Biochemist: A loop lysine, met by both chains of an antibody Fv, marks this site on a PilZ domain protein from Tsuneonella.

The target is: MADERSEQRHPLDVWGYYRTSSGGKREVPIKDLSETGCRFYDKFSSLLPDMQISLRIETLGPFPATVRWQEDGYVGVEFEHRLYGPTFDHIRLRLSRQST

The starting Fv is: VH: QVQLPESGPRLVKPSETLSLTCSVSGESITSANNLWTWIRQHPGKGLEWIGNINTGLSTFYSPSLKTRLTISIDTSKNQFYLRLNSATAADTAVYYCARIRRYYDDEIGDLIYEAVWGQGTTVTVSS VL: DIVMTQSPLSLPVTPGEPASISCRSSQSLLSVSGYTYLDWYLQKPGQSPQLLIYLASNRASGVPDRFSGSGSGTYFTLKISRVEAEDVGVYYCMQTLTSTDTFGQGTKVEIK

Structure prediction before any mutation:
């Protein structure tokens, strides 16, 4: 149950959750994070450019963001306000290790 | 209740484009959490996934068909489509459309899957 | 592509007997999110396929509790605790881990 999922997760995984104006929470893997935006994977997505979401990255947020593009199941969003600081730097380091 | 009737020509000539329509009733095609899916089954054979499109218009195609394949949505007609160029006899099959829905249920704390299939339409590719 | 291999391909049964179908994937179906992306479908004679099990072990809505799924990694099992006459048909496993989905070859369950 919970043990199975926690034992099967990689320690470098970065998870996010987003909500749209119509509600509902969507758990998504975060793939890239910059100060101004991020990219996540969402194969079942209904997100279109210019839609507004609120995005939580692990325990951080929620952050208001605008959908800028979707392609091949990847969604790119732009944050309303820049995200910076040691916690975000640490998350970006984890993401760079995933992509190796 | 969601229903997904397939329609289109039952006979297609070789080298022509195989075109099918899936009409969605009982639900808006723009509803969240859906993959609009095409699957086929050759005579006497098993199921073969062709591809899907999500409401955000990302497409996902079987590698063996990708170069000939287009899946698209028309939200005003509540329909999605299969287009397979340069048909050959090997494309003869029953074609199904399906709606695969996956959503996170906050109360359960887990993903929930649902699937609805059309009844299938037979397409024969021959001279 | 991930290759899905089912065994057996044909399974004659007597009503009331248990039945077991296996499925093996060419690579692990465990995602980084902790989910195992293996589904089971049943296609009854003359009908469209229907979802039985999703994410390896969850029964779809309306599916009787005599159906159960288990497994992890690359080896998966669908069990029917007591086969009923209405359970005949072809059972398929399907992986949905990657952006491209693949089915197993199918297992035909029939009354002997």
């Amino acid at each position: 149950m919970a043990d199975e999922r926690s034992e099967q997760r990689h320690p470098l995984d970065v998870w996010g959750y987003y909500r749209t104006s119509s509600g509902g929470k969507r758990e998504v893997p975060i793939k890239d994070l910059s100060e101004t935006g991020c990219r996540f994977y969402d194969k079942f997505s209904s997100l279109l450019p210019d839609m507004q979401i609120s995005l939580r990255i692990e325990t951080l947020g929620p952050f208001p963001a605008t959908v800028r593009w979707q392609e091949d199941g990847y969604v790119g969003v732009e944050f309303e306000h820049r995200l910076y600081g040691p916690t975000f730097d640490h998350i970006r380091l984890r993401l760079s290790r995933q992509s190796t | 209740q969601v229903q997904l009737p397939e329609s289109g020509p039952r006979l297609v000539k070789p080298s022509e484009t195989l075109s099918l329509t899936c009409s969605v009733s009982g639900e808006s095609i723009t509803s969240a959490n859906n993959l609009w899916t095409w699957i086929r089954q050759h005579p006497g054979k098993g199921l073969e996934w062709i591809g899907n499109i999500n409401t955000g218009l990302s497409t996902f195609y079987s590698p063996s068909l990708k170069t000939r394949l287009t899946i698209s949505i028309d939200t005003s007609k509540n329909q999605f489509y299969l287009r397979l160029n340069s048909a050959t006899a090997a494309d003869t099959a029953v074609y199904y459309c399906a709606r695969i829905r996956r959503y996170y249920d906050d109360e359960i704390g887990d993903l929930i899957y649902e699937a609805v299939w059309g009844q299938g339409t037979t397409v024969t590719v021959s001279s | 592509d991930i290759v899905m291999t089912q065994s057996p391909l044909s399974l004659p049964v007597t009503p009331g007997e248990p039945a077991s179908i296996s499925c093996r994937s060419s690579q692990s179906l465990l995602s980084v999110s902790g989910y195992t992306y293996l589904d089971w479908y049943l296609q009854k004679p003359g009908q469209s396929p229907q979802l039985l099990i999703y994410l390896a072990s969850n029964r779809a809505s309306g599916v009787p509790d005599r159906f159960s799924g288990s497994g992890s990694g690359t080896y998966f099992t669908l069990k029917i605790s007591r086969v009923e006459a209405e359970d005949v048909g072809v059972y398929y496993c399907m992986q949905t881990l990657t952006s491209t989905d693949t089915f197993g070859q199918g297992t035909k369950v029939e009354i002997k």

Structural biologist: Every structure and binding outcome here comes from computation rather than experiment. That lysine is target Lys43, numbering sequentially along each chain rather than by an antibody scheme. Each variant builds on the incumbent, the best design so far.

Biochemist: Does alanine in place of heavy Ser31 compromise binding?

Structural biologist: No, it is predicted to match the start, which stays the incumbent. Neither residue at this CDR-H1 position steadily touches the target.

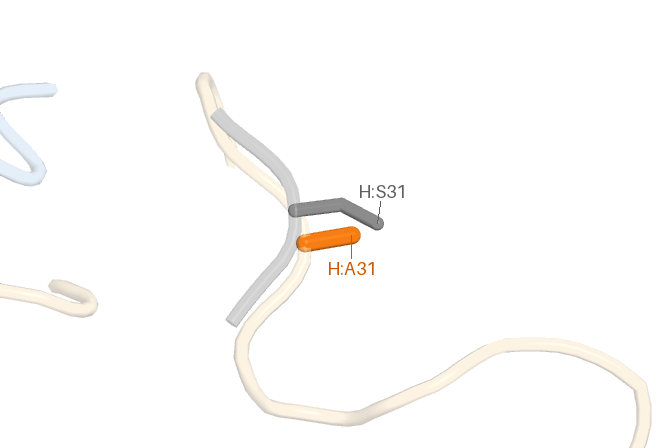
Alanine (orange) in place of heavy Ser31 (gray), with no target residue (otherwise blue) close enough to draw. Each close-up shows one of several predicted models, with close polar atoms joined by dashes; only those that persist from model to model count as bonds in the text.

Biochemist: Do tyrosine in place of heavy Asn54 and leucine in place of light Ser99 make a weaker binder?

Structural biologist: Yes, weaker in the prediction. Asn54 in CDR-H2 hydrogen-bonds to target Gln70 and the Lys43 backbone, while Ser99 in CDR-L3 bonds to that lysine through its backbone. The variant cannot be placed reliably, and neither change can be blamed alone.

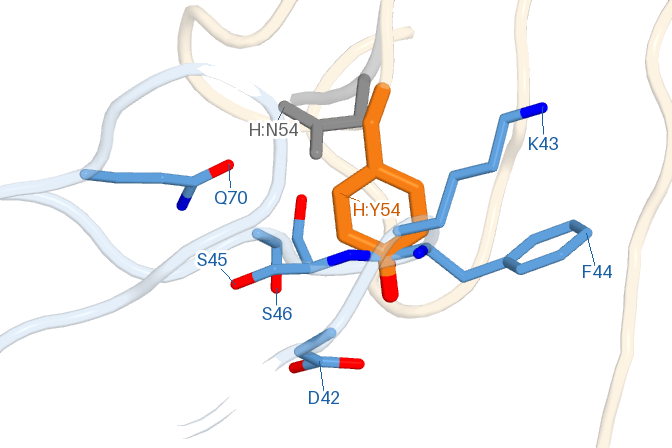
Tyrosine in place of heavy Asn54, overlaid on the earlier pose, near target Lys43, Phe44 and Gln70.

Biochemist: With arginine in place of heavy Leu35 and glycine in place of light Ser33, does it bind less well?

Structural biologist: Yes, far less well, as modelled. Leu35 in CDR-H1 rests against target Lys43 and Phe44, and Ser33 in CDR-L1 against target Trp15. Arginine might repel the lysine, but with paired changes and no dependable pose, that is conjecture.

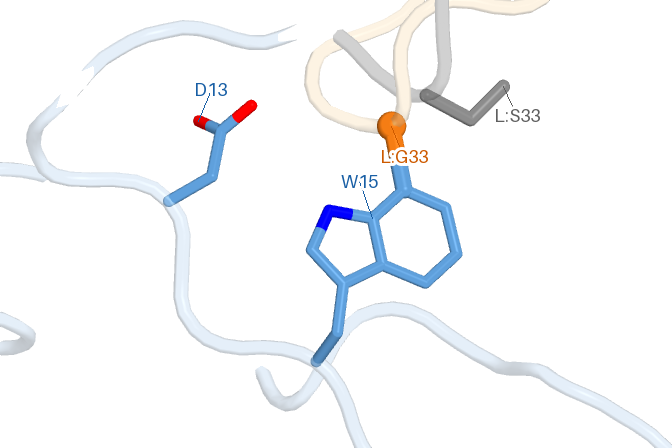
Glycine in place of light Ser33, near target Asp13 and Trp15.

Biochemist: Would tyrosine in place of heavy Gly56 raise or lower binding?

Structural biologist: Lower it sharply, by prediction. This CDR-H2 glycine bonds backbone to backbone with target Ser45. The variant's pose is uncertain, but so close an approach probably leaves no room for a ring.

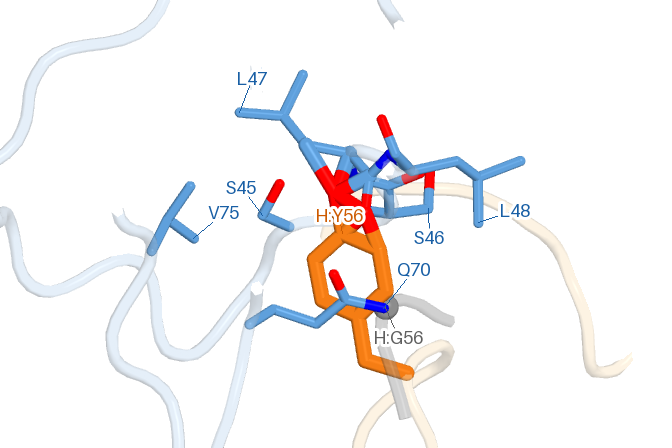
Tyrosine in place of heavy Gly56, near target Ser45, Leu47 and Gln70.

Biochemist: If aspartate in place of light Thr98 is the only difference, does binding stay the same?

Structural biologist: No, predicted binding increases, making this the incumbent. The CDR-L3 threonine only grazes target Lys43, whereas aspartate hydrogen-bonds to it through its own backbone. A negative charge near the lysine may also help.

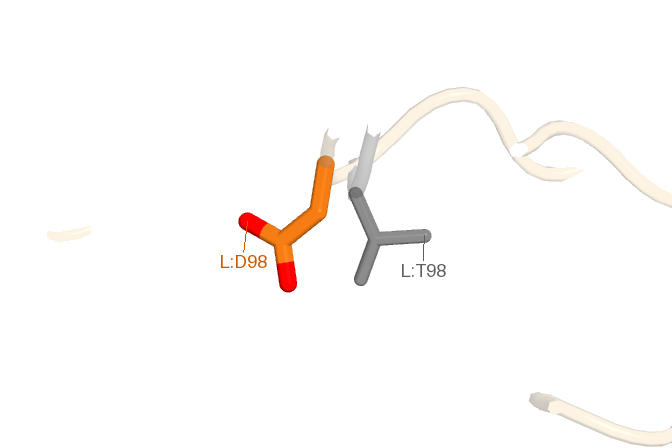
Aspartate in place of light Thr98, with no target residue close enough to draw.

Biochemist: I'm considering ordering asparagine in place of heavy Ser58. Better or worse?

Structural biologist: Worse; computed binding drops. This CDR-H2 serine hydrogen-bonds to target Gln70 and the backbones of Asp72 and Gly73. Asparagine keeps the Gln70 and Asp72 bonds but loses that to Gly73, and heavy Asn54 loses its Gln70 bond. The larger side chain seems to disturb the network.

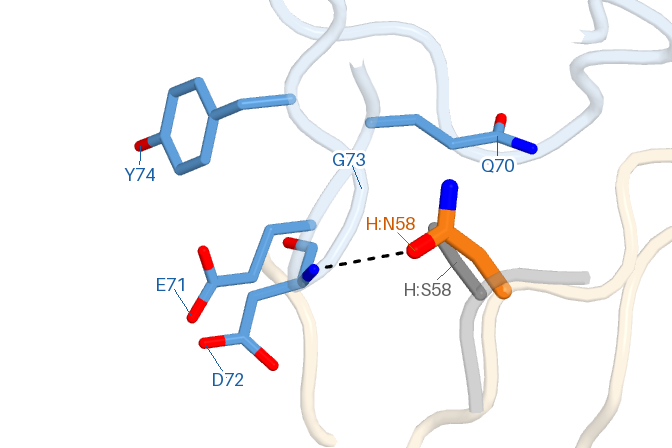
Asparagine in place of heavy Ser58, near target Gln70, Asp72 and Gly73.

Biochemist: Does alanine in place of heavy Ser58 compromise binding?

Structural biologist: Yes, severely in the prediction. Alanine lacks the hydroxyl that serine offers the target's Gln70 to Gly73 stretch, and no convincing pose emerges. Taken with asparagine, this suggests the position needs both smallness and polarity.

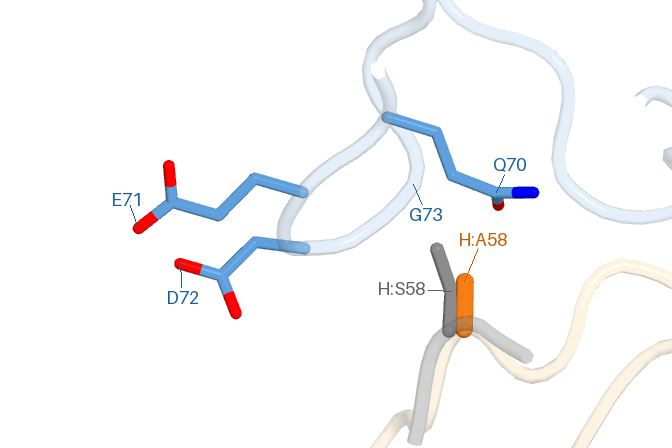
Alanine in place of heavy Ser58, near target Gln70, Asp72 and Gly73.

Biochemist: Do arginine in place of heavy Leu35 and valine in place of heavy Asp110 weaken the binder?

Structural biologist: Yes, it is predicted to be far weaker. Asp110 in CDR-H3 has no lasting target contact, so suspicion falls on losing leucine's fit against target Lys43 and Phe44. However, the pose is unresolved and the arginine is not isolated.

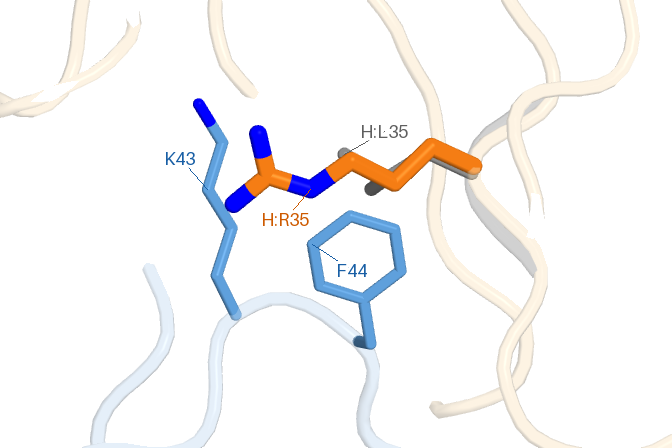
Arginine in place of heavy Leu35, overlaid on the earlier pose, near target Lys43 and Phe44.

Biochemist: Does the variant with glutamine in place of heavy Arg102 bind less well?

Structural biologist: No, it is predicted to bind better and becomes the incumbent. Both residues lie against target Phe44 from CDR-H3, but glutamine adds a backbone hydrogen bond to target Arg26, and heavy Phe60 gains contact with target Tyr41. Removing a positive charge near Arg26 plausibly relieves repulsion.

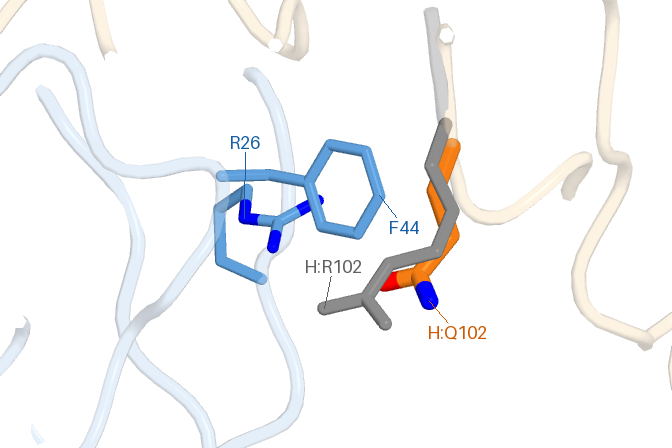
Glutamine in place of heavy Arg102, near target Arg26 and Phe44.

Biochemist: Would asparagine in place of light Ser33, with arginine in place of light Tyr35, raise or lower binding?

Structural biologist: Raise it, the prediction says, so both carry forward. In the incumbent, Ser33 no longer holds a steady contact and Tyr35 merely brushes target Glu27. Asparagine settles against target Trp15, and arginine forms a salt bridge with Glu27. Either CDR-L1 change, or both, could be responsible.

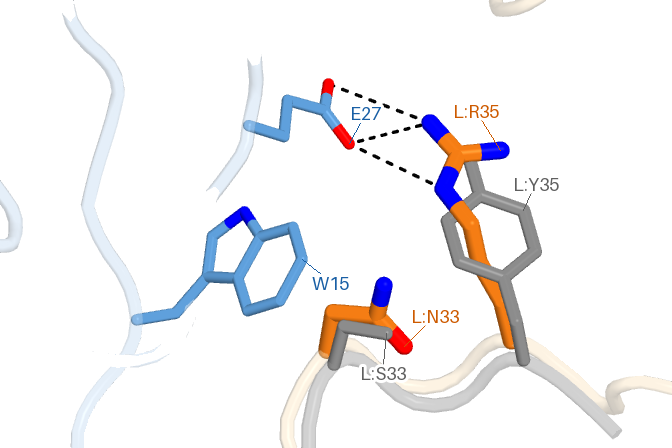
Asparagine and arginine in place of light Ser33 and Tyr35, near target Trp15 and Glu27.

Biochemist: With only alanine in place of heavy Gly56, would binding remain the same?

Structural biologist: Yes, about the same as modelled, so glycine stays. Alanine keeps the backbone bond to target Ser45, nestles against Ser45 and Ser46, and adds a backbone bond to Gln70. Heavy Asn54 and Ser58 lose contacts, perhaps cancelling the gain. A methyl apparently fits where a ring does not.

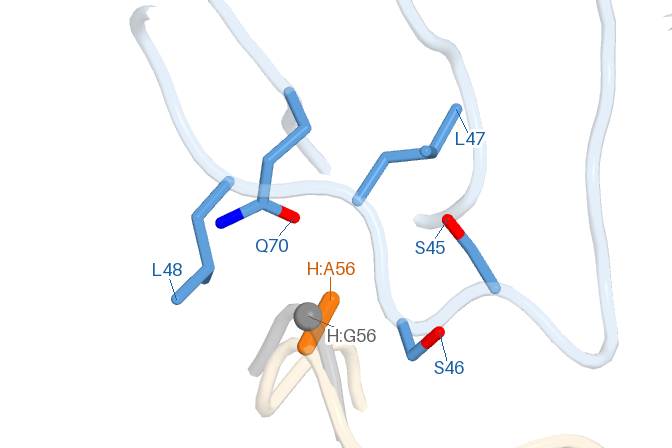
Alanine in place of heavy Gly56, near target Ser45, Ser46 and Gln70.

Biochemist: Suppose I order glycine in place of light Asp98. Better or worse?

Structural biologist: Neither; predicted binding is similar, and aspartate stays. Glycine makes the same backbone bond to target Lys43. The earlier gain over threonine therefore probably reflects backbone positioning more than charge.

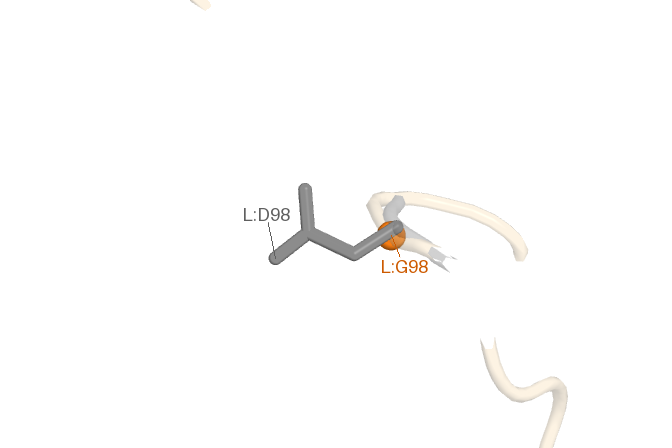
Glycine in place of light Asp98, with no target residue close enough to draw.

Biochemist: Does glutamate in place of heavy Asp106 compromise binding?

Structural biologist: No, it is expected to match the incumbent, which stands. Either acid at this CDR-H3 position pairs with target Arg19, whose flexible side chain may absorb the difference in length.

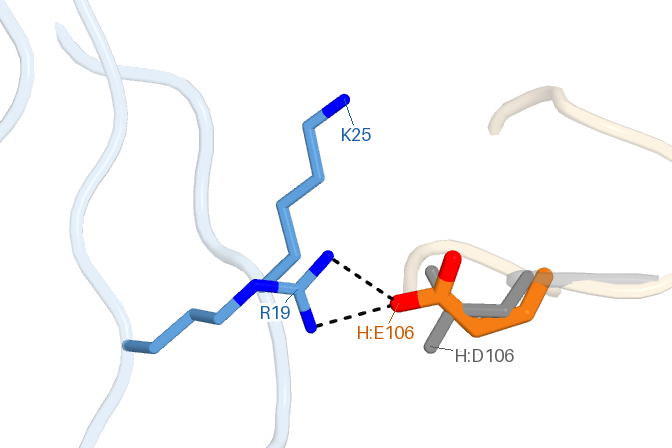
Glutamate in place of heavy Asp106, near target Arg19 and Lys25.

Biochemist: Does glutamate in place of light Asp101 make a weaker binder?

Structural biologist: No, computed binding is essentially unchanged, and aspartate remains. The salt bridge from CDR-L3 to target Lys43 survives. That lysine gains hydrogen bonds with heavy Asn52 and the light Ser99 backbone but loses the light Asp98 backbone, apparently an even trade.

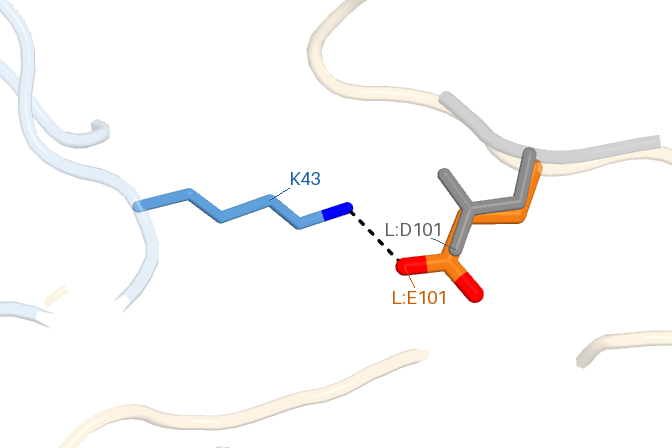
Glutamate in place of light Asp101, near target Lys43.

Biochemist: Does the variant with threonine in place of heavy Asn54 bind less well?

Structural biologist: Yes, far less well, by prediction. Threonine touches target Phe44 and bonds to the Ser45 backbone, but gives up asparagine's bonds to Lys43 and Gln70. Heavy Thr55 and Ser58 also lose bonds to the target backbone, and new light-chain contacts do not compensate. The shorter, branched side chain may shift CDR-H2.

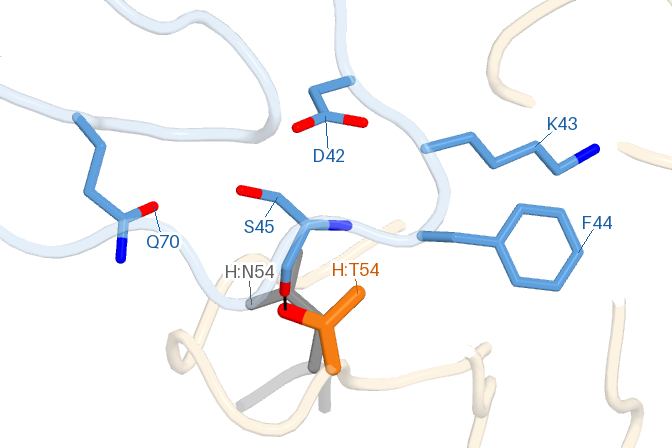
Threonine in place of heavy Asn54, near target Lys43, Phe44, Ser45 and Gln70.

Biochemist: Would alanine in place of heavy Gly56, with isoleucine in place of heavy Glu107, raise or lower binding?

Structural biologist: Neither; expected binding is about level, so the incumbent holds. Alanine again meets target Ser45, Ser46 and Gln70, while heavy Asn54 trades its Gln70 bond for contact with target Phe44 and heavy Ser58 loses contacts. Neither residue at heavy 107, in CDR-H3, steadily engages the target.

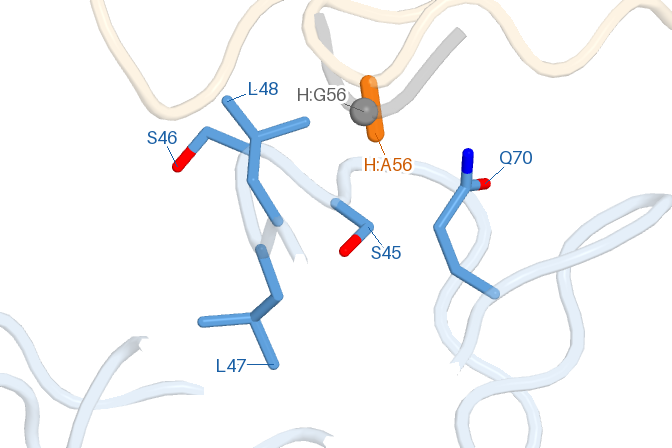
Alanine in place of heavy Gly56, near target Ser45, Ser46 and Gln70.

Biochemist: If arginine in place of heavy Gln102 is the only difference, does binding stay the same?

Structural biologist: No, predicted binding decreases, so glutamine stays. The reversion keeps contact with target Phe44 but forfeits the backbone and side-chain bonds glutamine now makes to target Arg26. A regained bond from light Ser99 to target Lys43 seems insufficient to offset that.

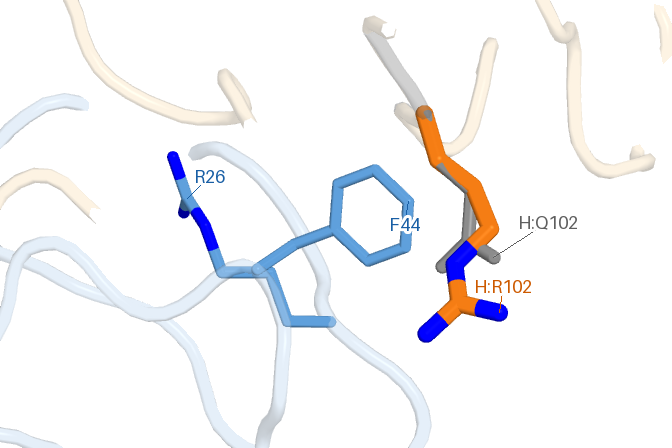
Arginine in place of heavy Gln102, near target Arg26 and Phe44.

Biochemist: Which design is best overall?

Structural biologist: The one carrying heavy Gln102 with light Asn33, Arg35 and Asp98. It is predicted to bind far better than the start, with a confidently modelled interface.

Its sequence is: VH: QVQLPESGPRLVKPSETLSLTCSVSGESITSANNLWTWIRQHPGKGLEWIGNINTGLSTFYSPSLKTRLTISIDTSKNQFYLRLNSATAADTAVYYCARIRQYYDDEIGDLIYEAVWGQGTTVTVSS VL: DIVMTQSPLSLPVTPGEPASISCRSSQSLLSVNGRTYLDWYLQKPGQSPQLLIYLASNRASGVPDRFSGSGSGTYFTLKISRVEAEDVGVYYCMQTLDSTDTFGQGTKVEIK

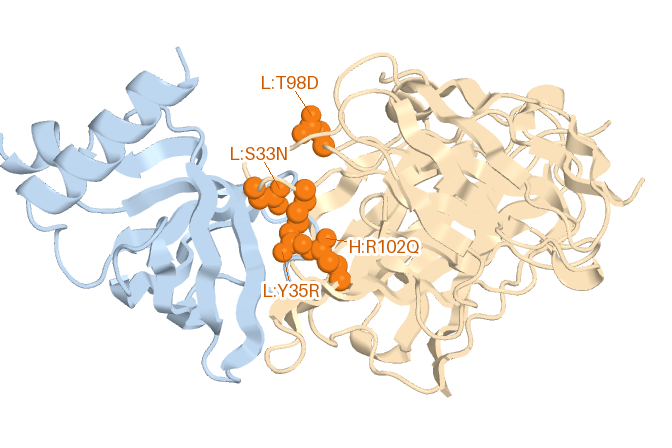
The final complex, target pale blue and binder pale orange, with side chains that differ from the start as orange spheres.

Biochemist: So what does this target want from a binder?

Structural biologist: The predictions favor surrounding target Lys43 and Phe44 with hydrophobic side chains at heavy 35, 60 and 100, an acid at light 101 and a backbone bond from light 98. In CDR-H2 they favor asparagine at heavy 54, serine at 58, and glycine or alanine at 56.

Around that core, they favor neutral glutamine at heavy 102 beside target Arg26, either acid at heavy 106 for target Arg19, and light Asn33 and Arg35 together against target Trp15 and Glu27. They argue against a bulky ring at heavy 56, replacing heavy Asn54 or Ser58, and arginine at heavy 102 or, less certainly, heavy 35.